The target is an ASCH domain-containing protein: MNERLEFTQNWNGKLNCDSFTTMRLHNPIKYCVGAVKQVYLKGIWKGNARIIDVKRIHLSDINQFTAKLDTGLPPEDCRRLIRALYKNRPGINWDAQLIDLCLLEYQKESKEPTLFK

The starting minibinder: MKEKIKYVLNDMPNQLGNKDKSTLSSLLVLDKTKEAVDFIEKNADKLKKVIRKTAKKEKVKLSDKEVDEAIDLLKEMVETEGMFPKR

The predicted pose of the binder on its target:
Amino acid sequence: MNERLEFTQNWNGKLNCDSFTTMRLHNPIKYCVGAVKQVYLKGIWKGNARIIDVKRIHLSDINQFTAKLDTGLPPEDCRRLIRALYKNRPGINWDAQLIDLCLLEYQKESKEPTLFK
Amino acid sequence: MKEKIKYVLNDMPNQLGNKDKSTLSSLLVLDKTKEAVDFIEKNADKLKKVIRKTAKKEKVKLSDKEVDEAIDLLKEMVETEGMFPKR
Repeated sequence: MNERLEFTQNWNGKLNCDSFTTMRLHNPIKYCVGAVKQVYLKGIWKGNARIIDVKRIHLSDINQFTAKLDTGLPPEDCRRLIRALYKNRPGINWDAQLIDLCLLEYQKESKEPTLFK
Repeated sequence: MKEKIKYVLNDMPNQLGNKDKSTLSSLLVLDKTKEAVDFIEKNADKLKKVIRKTAKKEKVKLSDKEVDEAIDLLKEMVETEGMFPKR
């Protein structure tokens, strides 16, 4: 029911924090305030988190603090990581591409979701 | 020197405890710059310990004066880099 939010790495240990960020290609249907995501790290459920704010940015807007808190990397390395994550999507013009910088907050009494058919 | 201090500060967020990472991420994304500076000021003693830990990890020597300057520079960086131009 709630969409999964998949992470391949726990960059900067952020998924252990009560609140954390993620940067995803702009999709206002998926990434909107109030949306609840099932957070998974390498297929392991970490909890359910609600999006409490979304900023639409470009890669060039990623500053030192955003990059470090989100990935643990300096800004150019963070931009490089994002480009690599989406390399199977040809034709992205990164100068114009909107990114959704989402602030998420874990729900305190969340339960691991079950799969229903 | 400022470059030396900036080098340490660039990695300092990685050495924050989870509560402080959560607080700073929230304040910066919500554009609460004044509150982020206030957080730095009110938690300066804790943050100095984080800065010293980071410097040790990065094998950088910081004097007590340079650690004090690091707090001032951190506030400046938050004011400058933590804000996006409003459209």

Every structure and binding outcome here is a computer prediction, and none has been measured in the lab.

The first design, the p.Leu28Trp variant, is predicted to bind less tightly than the starting sequence, which remains the template (the best design so far). Leu28, in binder helix 2, rests against the target's Phe65. Tryptophan keeps that contact and reaches target Asn63 and Thr66, but the binder's Asn10 and Glu81 lose backbone hydrogen bonds. The bulky ring may unsettle the surrounding interface.

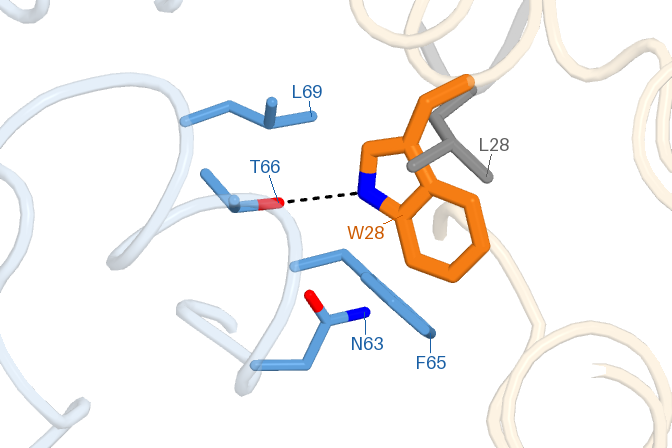
p.Leu28Trp beside target Asn63, Phe65 and Thr66, with the old side chain gray, the new one orange and target residues blue. These views use one predicted model apiece and draw its polar contacts as dashes; only those that persist from model to model count as bonds in the text.

With p.Val29Lys, the predicted interaction is severely undermined. Val29 in binder helix 2 lies against target Asp53 and Leu103. Although lysine might seem a natural partner for aspartate, the variant cannot be placed reliably on the target, perhaps because this spot needs a compact, nonpolar side chain.

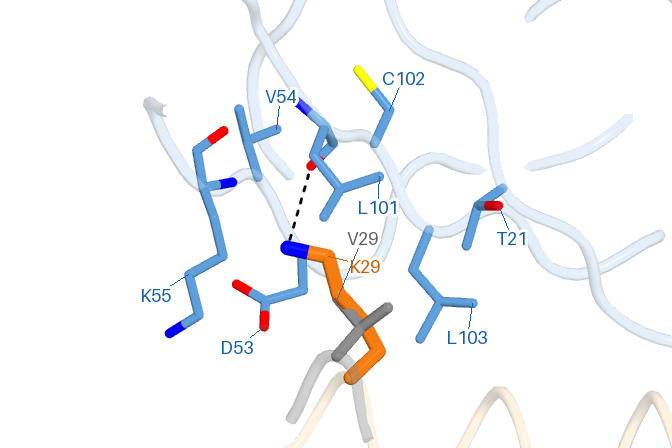
p.Val29Lys with target Asp53, Lys55 and Leu103.

For p.Leu24Tyr, the computed result is a loss of binding relative to the template. Leu24, also in binder helix 2, only grazes target Leu69. Tyrosine adds little, while binder Asn10, Pro13 and Val78 lose contacts, suggesting that the ring disturbs its surroundings.

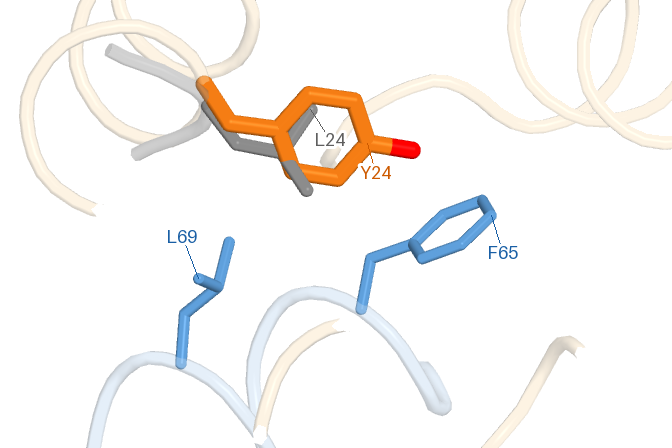
p.Leu24Tyr near target Phe65 and Leu69.

Next comes p.Lys21Gln, and the prediction is unfavorable. From binder helix 2, Lys21 hydrogen-bonds to the backbone and side chain of target Asn12 and lies along Cys17 and Leu69. Glutamine retains only the backbone bond and the Cys17 contact. Losing part of lysine's long hydrocarbon stem may be the cost.

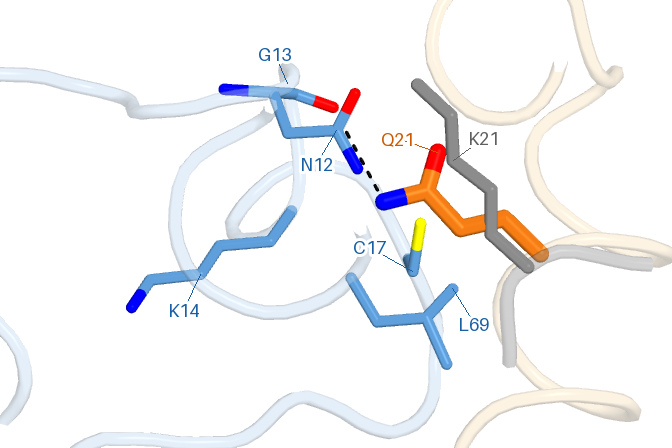
p.Lys21Gln with target Asn12, Cys17 and Leu69.

Binder helix 1 is altered by p.Asn10Tyr and p.Pro13Leu. The modelled grip tightens greatly, and this design becomes the template. Tyr10 stays against target Gln64, though without asparagine's backbone hydrogen bond. Leu13 keeps proline's contacts with target Lys68 and Leu69 and adds Phe65. Better coverage of this hydrophobic patch is a plausible explanation, but neither mutation can be credited alone.

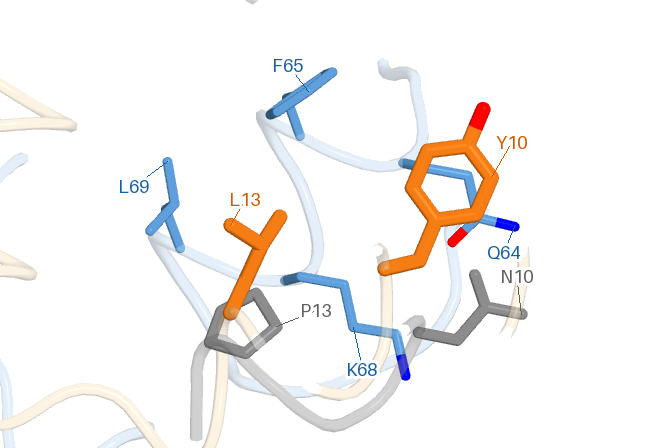
p.Asn10Tyr and p.Pro13Leu beside target Gln64, Phe65, Lys68 and Leu69.

The prediction for p.Leu30Met is affinity-neutral, so the template stays. At the end of binder helix 2, methionine meets target Asp53 and Leu103 just as leucine does. One medium-sized hydrophobic side chain apparently stands in for another.

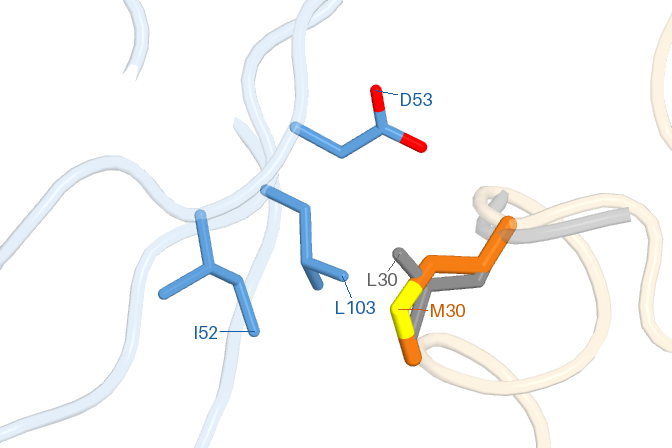
p.Leu30Met with target Ile52, Asp53 and Leu103.

The p.Glu81Asp variant is expected to bind more weakly than the template. Glu81 in binder helix 4 leans on target Phe65, whereas aspartate loses that contact and merely brushes Asn63. Since the charge is unchanged, the shorter reach is the likely cause.

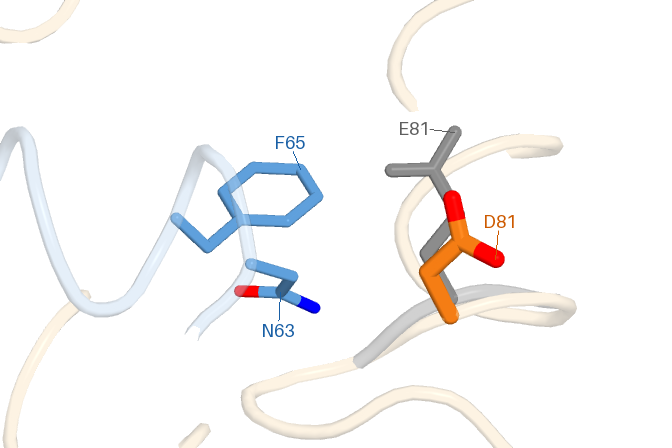
p.Glu81Asp near target Asn63 and Phe65.

After p.Pro85Lys, the computed interaction is essentially undisturbed, and the template keeps proline. Either residue in the binder's terminal loop touches target Asp61. Lysine adds a backbone hydrogen bond there, and binder Met83 gains one to target Thr66, yet the extra bonds bring no clear benefit.

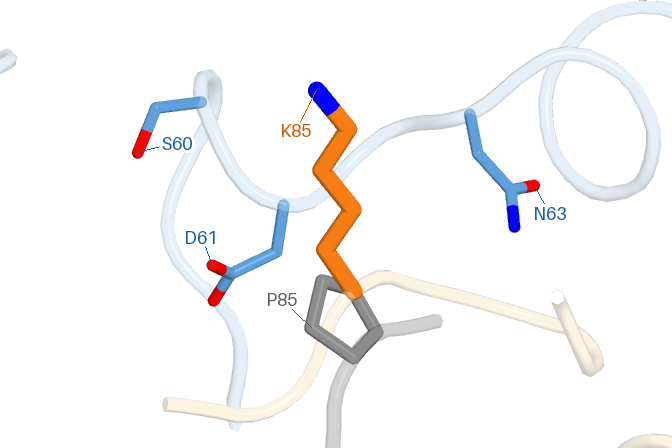
p.Pro85Lys beside target Ser60, Asp61 and Asn63.

When binding is modelled for p.Phe84Val, the result is a gain, making this the new template. Phe84, in the same binder loop, contacts target Lys55, Ile57 and Leu101, while valine retains only Lys55. The contacts do not explain the improvement, though a smaller residue might let the loop settle more easily.

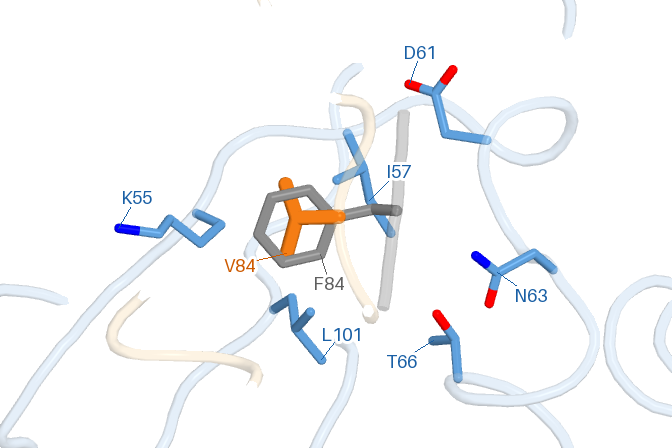
p.Phe84Val with target Lys55, Ile57 and Leu101.

The mutations p.Tyr10Leu and p.Leu30Arg are evaluated together, and the prediction is strongly unfavorable. Binder position 10 still meets target Gln64, and position 30 still meets target Asp53 and Leu103, so the contacts offer no explanation. Losing tyrosine, putting a charge beside Leu103, or both could be responsible.

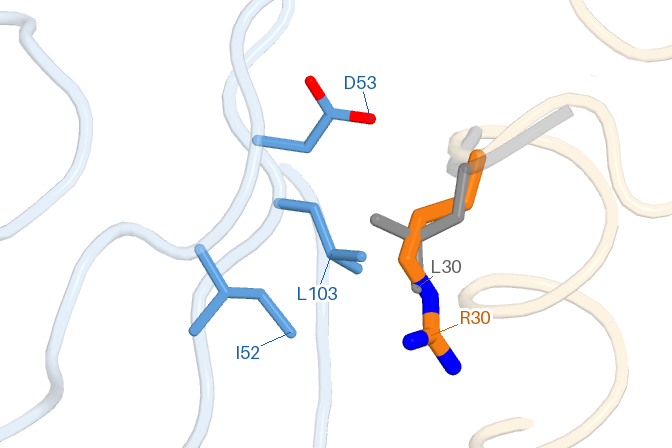
p.Leu30Arg beside target Ile52, Asp53 and Leu103.

Changing the binder by p.Ser22Asn loosens its predicted hold. Ser22 in helix 2 hydrogen-bonds to the backbone of target Ser19. Asparagine keeps this bond, adds one to the Ser19 side chain and touches target Cys17. However, binder Lys21 loses its bond to the target's Asn12 backbone, and binder Val29 slips off target Asp53. Fitting the larger residue may shift the helix.

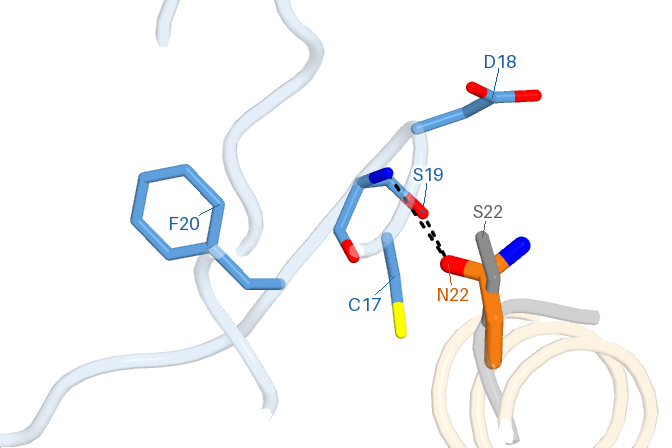
p.Ser22Asn with target Cys17, Asp18 and Ser19.

The mutation p.Asn14Pro is computed to be affinity-enhancing and joins the template. Asn14 in binder helix 1 hydrogen-bonds to the backbone of target Gly72. Proline gives up the bond but stays against Gly72 and adds target Lys68. Elsewhere, binder Leu24 settles onto target Leu69, and binder Arg87 forms a salt bridge with target Asp61. Proline often disrupts helices, but near this helix's end its rigidity may hold a useful turn.

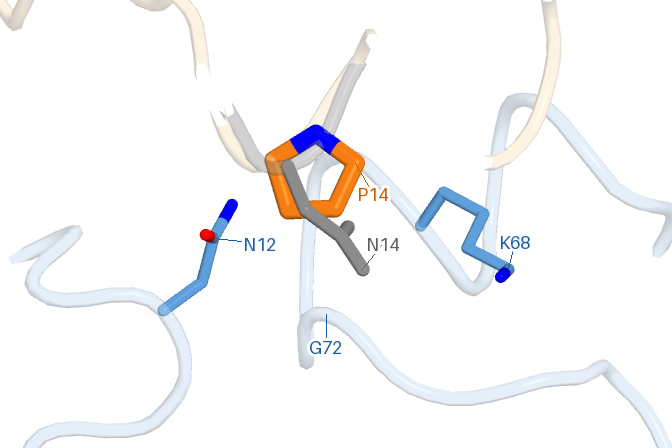
p.Asn14Pro near target Asn12, Lys68 and Gly72.

The p.Ser26Val design is predicted to bind about as tightly as the template and is not carried forward. Both residues touch target Leu103 from binder helix 2, while binder Leu13 loses contact with target Leu69 in the variant. Extra hydrophobicity here seems to offer little.

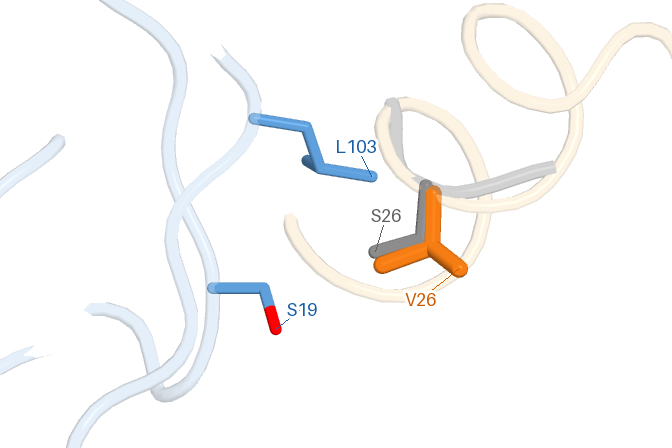
p.Ser26Val beside target Ser19 and Leu103.

With p.Leu28Asp and p.Gly82Leu, the modelled interaction is greatly weakened, and no reliable bound arrangement emerges. In the template, Leu28 sits against target Phe65, and the backbone of loop residue Gly82 hydrogen-bonds to target Asn63. Burying a charge against an aromatic ring could be costly, as could replacing a flexible glycine, but the effects cannot be separated.

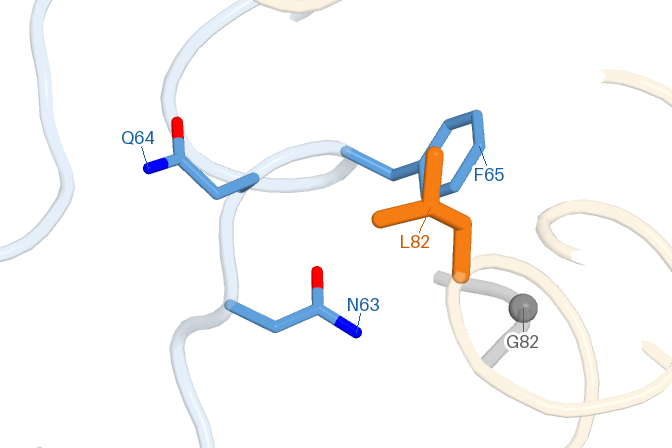
p.Gly82Leu near target Asn63, Gln64 and Phe65, with the variant overlaid on the earlier design's pose.

For p.Lys21Leu, predicted binding comes out level with the template, which keeps lysine. Leucine gives up the hydrogen bonds to target Asn12 but touches Cys17 and Leu69. Given glutamine's poorer showing on an earlier template, nonpolar contact at binder position 21 may matter as much as hydrogen bonding.

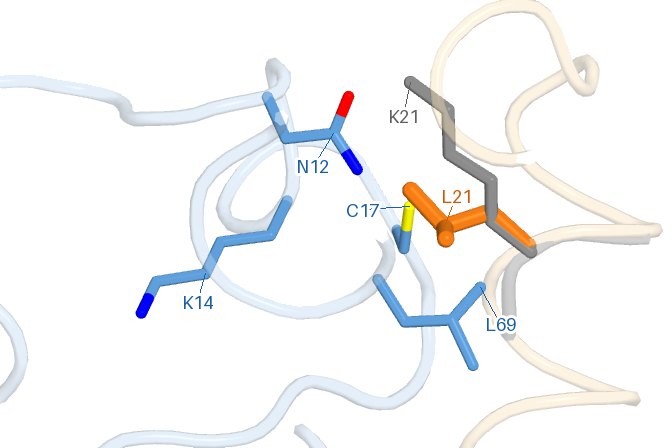
p.Lys21Leu with target Asn12, Cys17 and Leu69.

Tested together, p.Ser25Val and p.Ser26Met receive a neutral prediction, leaving the template unchanged. In binder helix 2, Val25 makes fuller contact with target Leu69 than serine does, while Met26 only skims target Leu103 and binder Leu24 loses its Leu69 contact. The gains and losses may cancel.

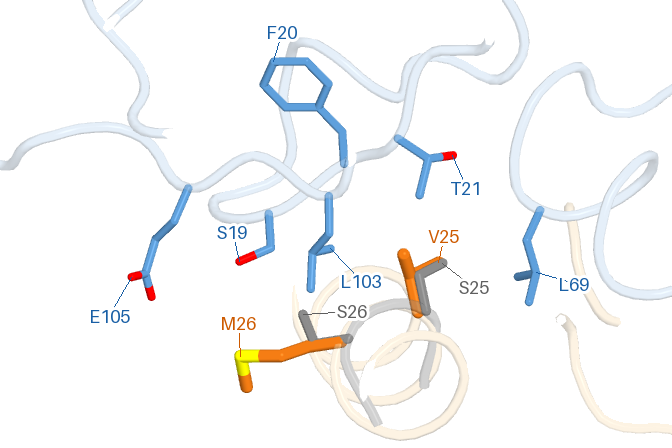
p.Ser25Val and p.Ser26Met near target Ser19, Leu69 and Leu103.

The binder next receives p.Tyr10Phe and p.Asn18Ile, and its computed grip loosens sharply. Phe10 keeps tyrosine's contacts with target Gln64 and Phe65 and adds a backbone hydrogen bond to Lys68. In helix 2, Ile18 touches target Cys17 as asparagine does, although binder Lys21 loses that contact. These shifts hardly explain so large a drop. The tyrosine hydroxyl, the asparagine amide or both may matter.

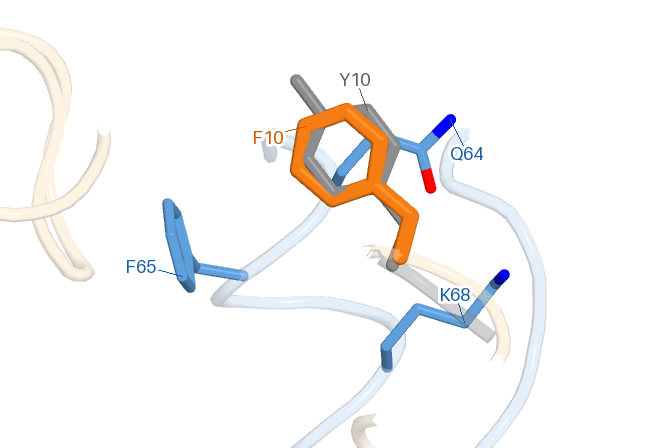
p.Tyr10Phe beside target Gln64, Phe65 and Lys68.

The mutation p.Met83His is modelled as affinity-neutral and is not adopted. Met83 in the binder's terminal loop nestles against target Phe65, Thr66 and Leu69, with a backbone hydrogen bond to Thr66. Histidine trades all this for a backbone bond to target Asn63. New contacts from binder Glu81, Val84 and Arg87 may compensate.

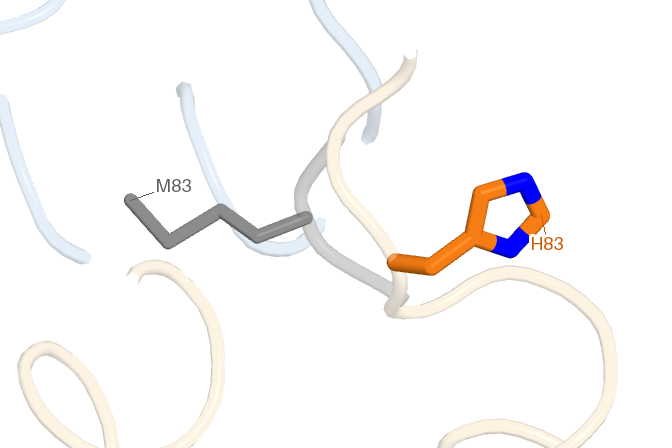
p.Met83His, with the old binder overlaid on the new pose and no target residue close enough to be drawn.

The best design overall carries p.Asn10Tyr, p.Pro13Leu, p.Asn14Pro and p.Phe84Val, and is predicted to bind far better than the start: MKEKIKYVLYDMLPQLGNKDKSTLSSLLVLDKTKEAVDFIEKNADKLKKVIRKTAKKEKVKLSDKEVDEAIDLLKEMVETEGMVPKR

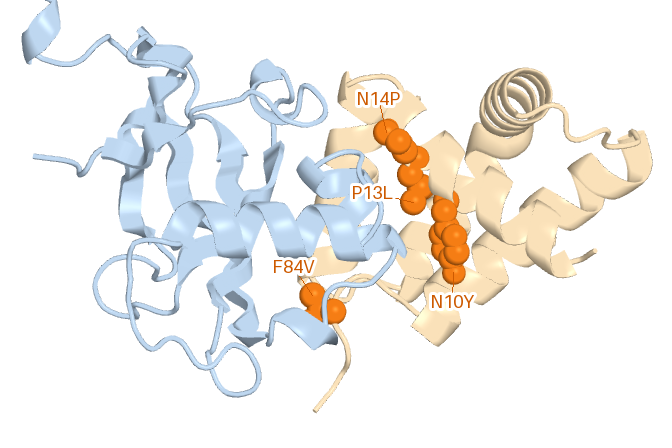
The final complex, with the target pale blue, the binder pale orange and side chains that differ from the start as orange spheres.

The predictions favor a binder that surrounds the target's Phe65 and Leu69 with nonpolar surface. Binder Leu13, Leu24, Leu28, Leu74, Met77 and Val78 supply it, helped by a glutamate at 81 long enough to reach the ring. Binder Val29 and a leucine or methionine at 30 cover a second patch around target Leu103. Salt bridges complete the interface, joining binder Asp11, Asp31 and Arg87 to target Lys68, Lys55 and Asp61, respectively.

Along the binder, the predictions prefer Tyr10 together with Leu13, proline at 14, lysine or leucine at 21, a small serine at 22 and valine over phenylalanine at 84. Positions 25, 26, 83 and 85 tolerate the substitutions tried. The predictions discourage large aromatic rings at 24 and 28 and lysine at 29. Charges at 28 and 30 and replacements for Tyr10, Asn18 or Gly82 also look risky, though that evidence comes only from paired mutations. Throughout, the modelled fit of a side chain appears to count for more than added hydrogen bonds.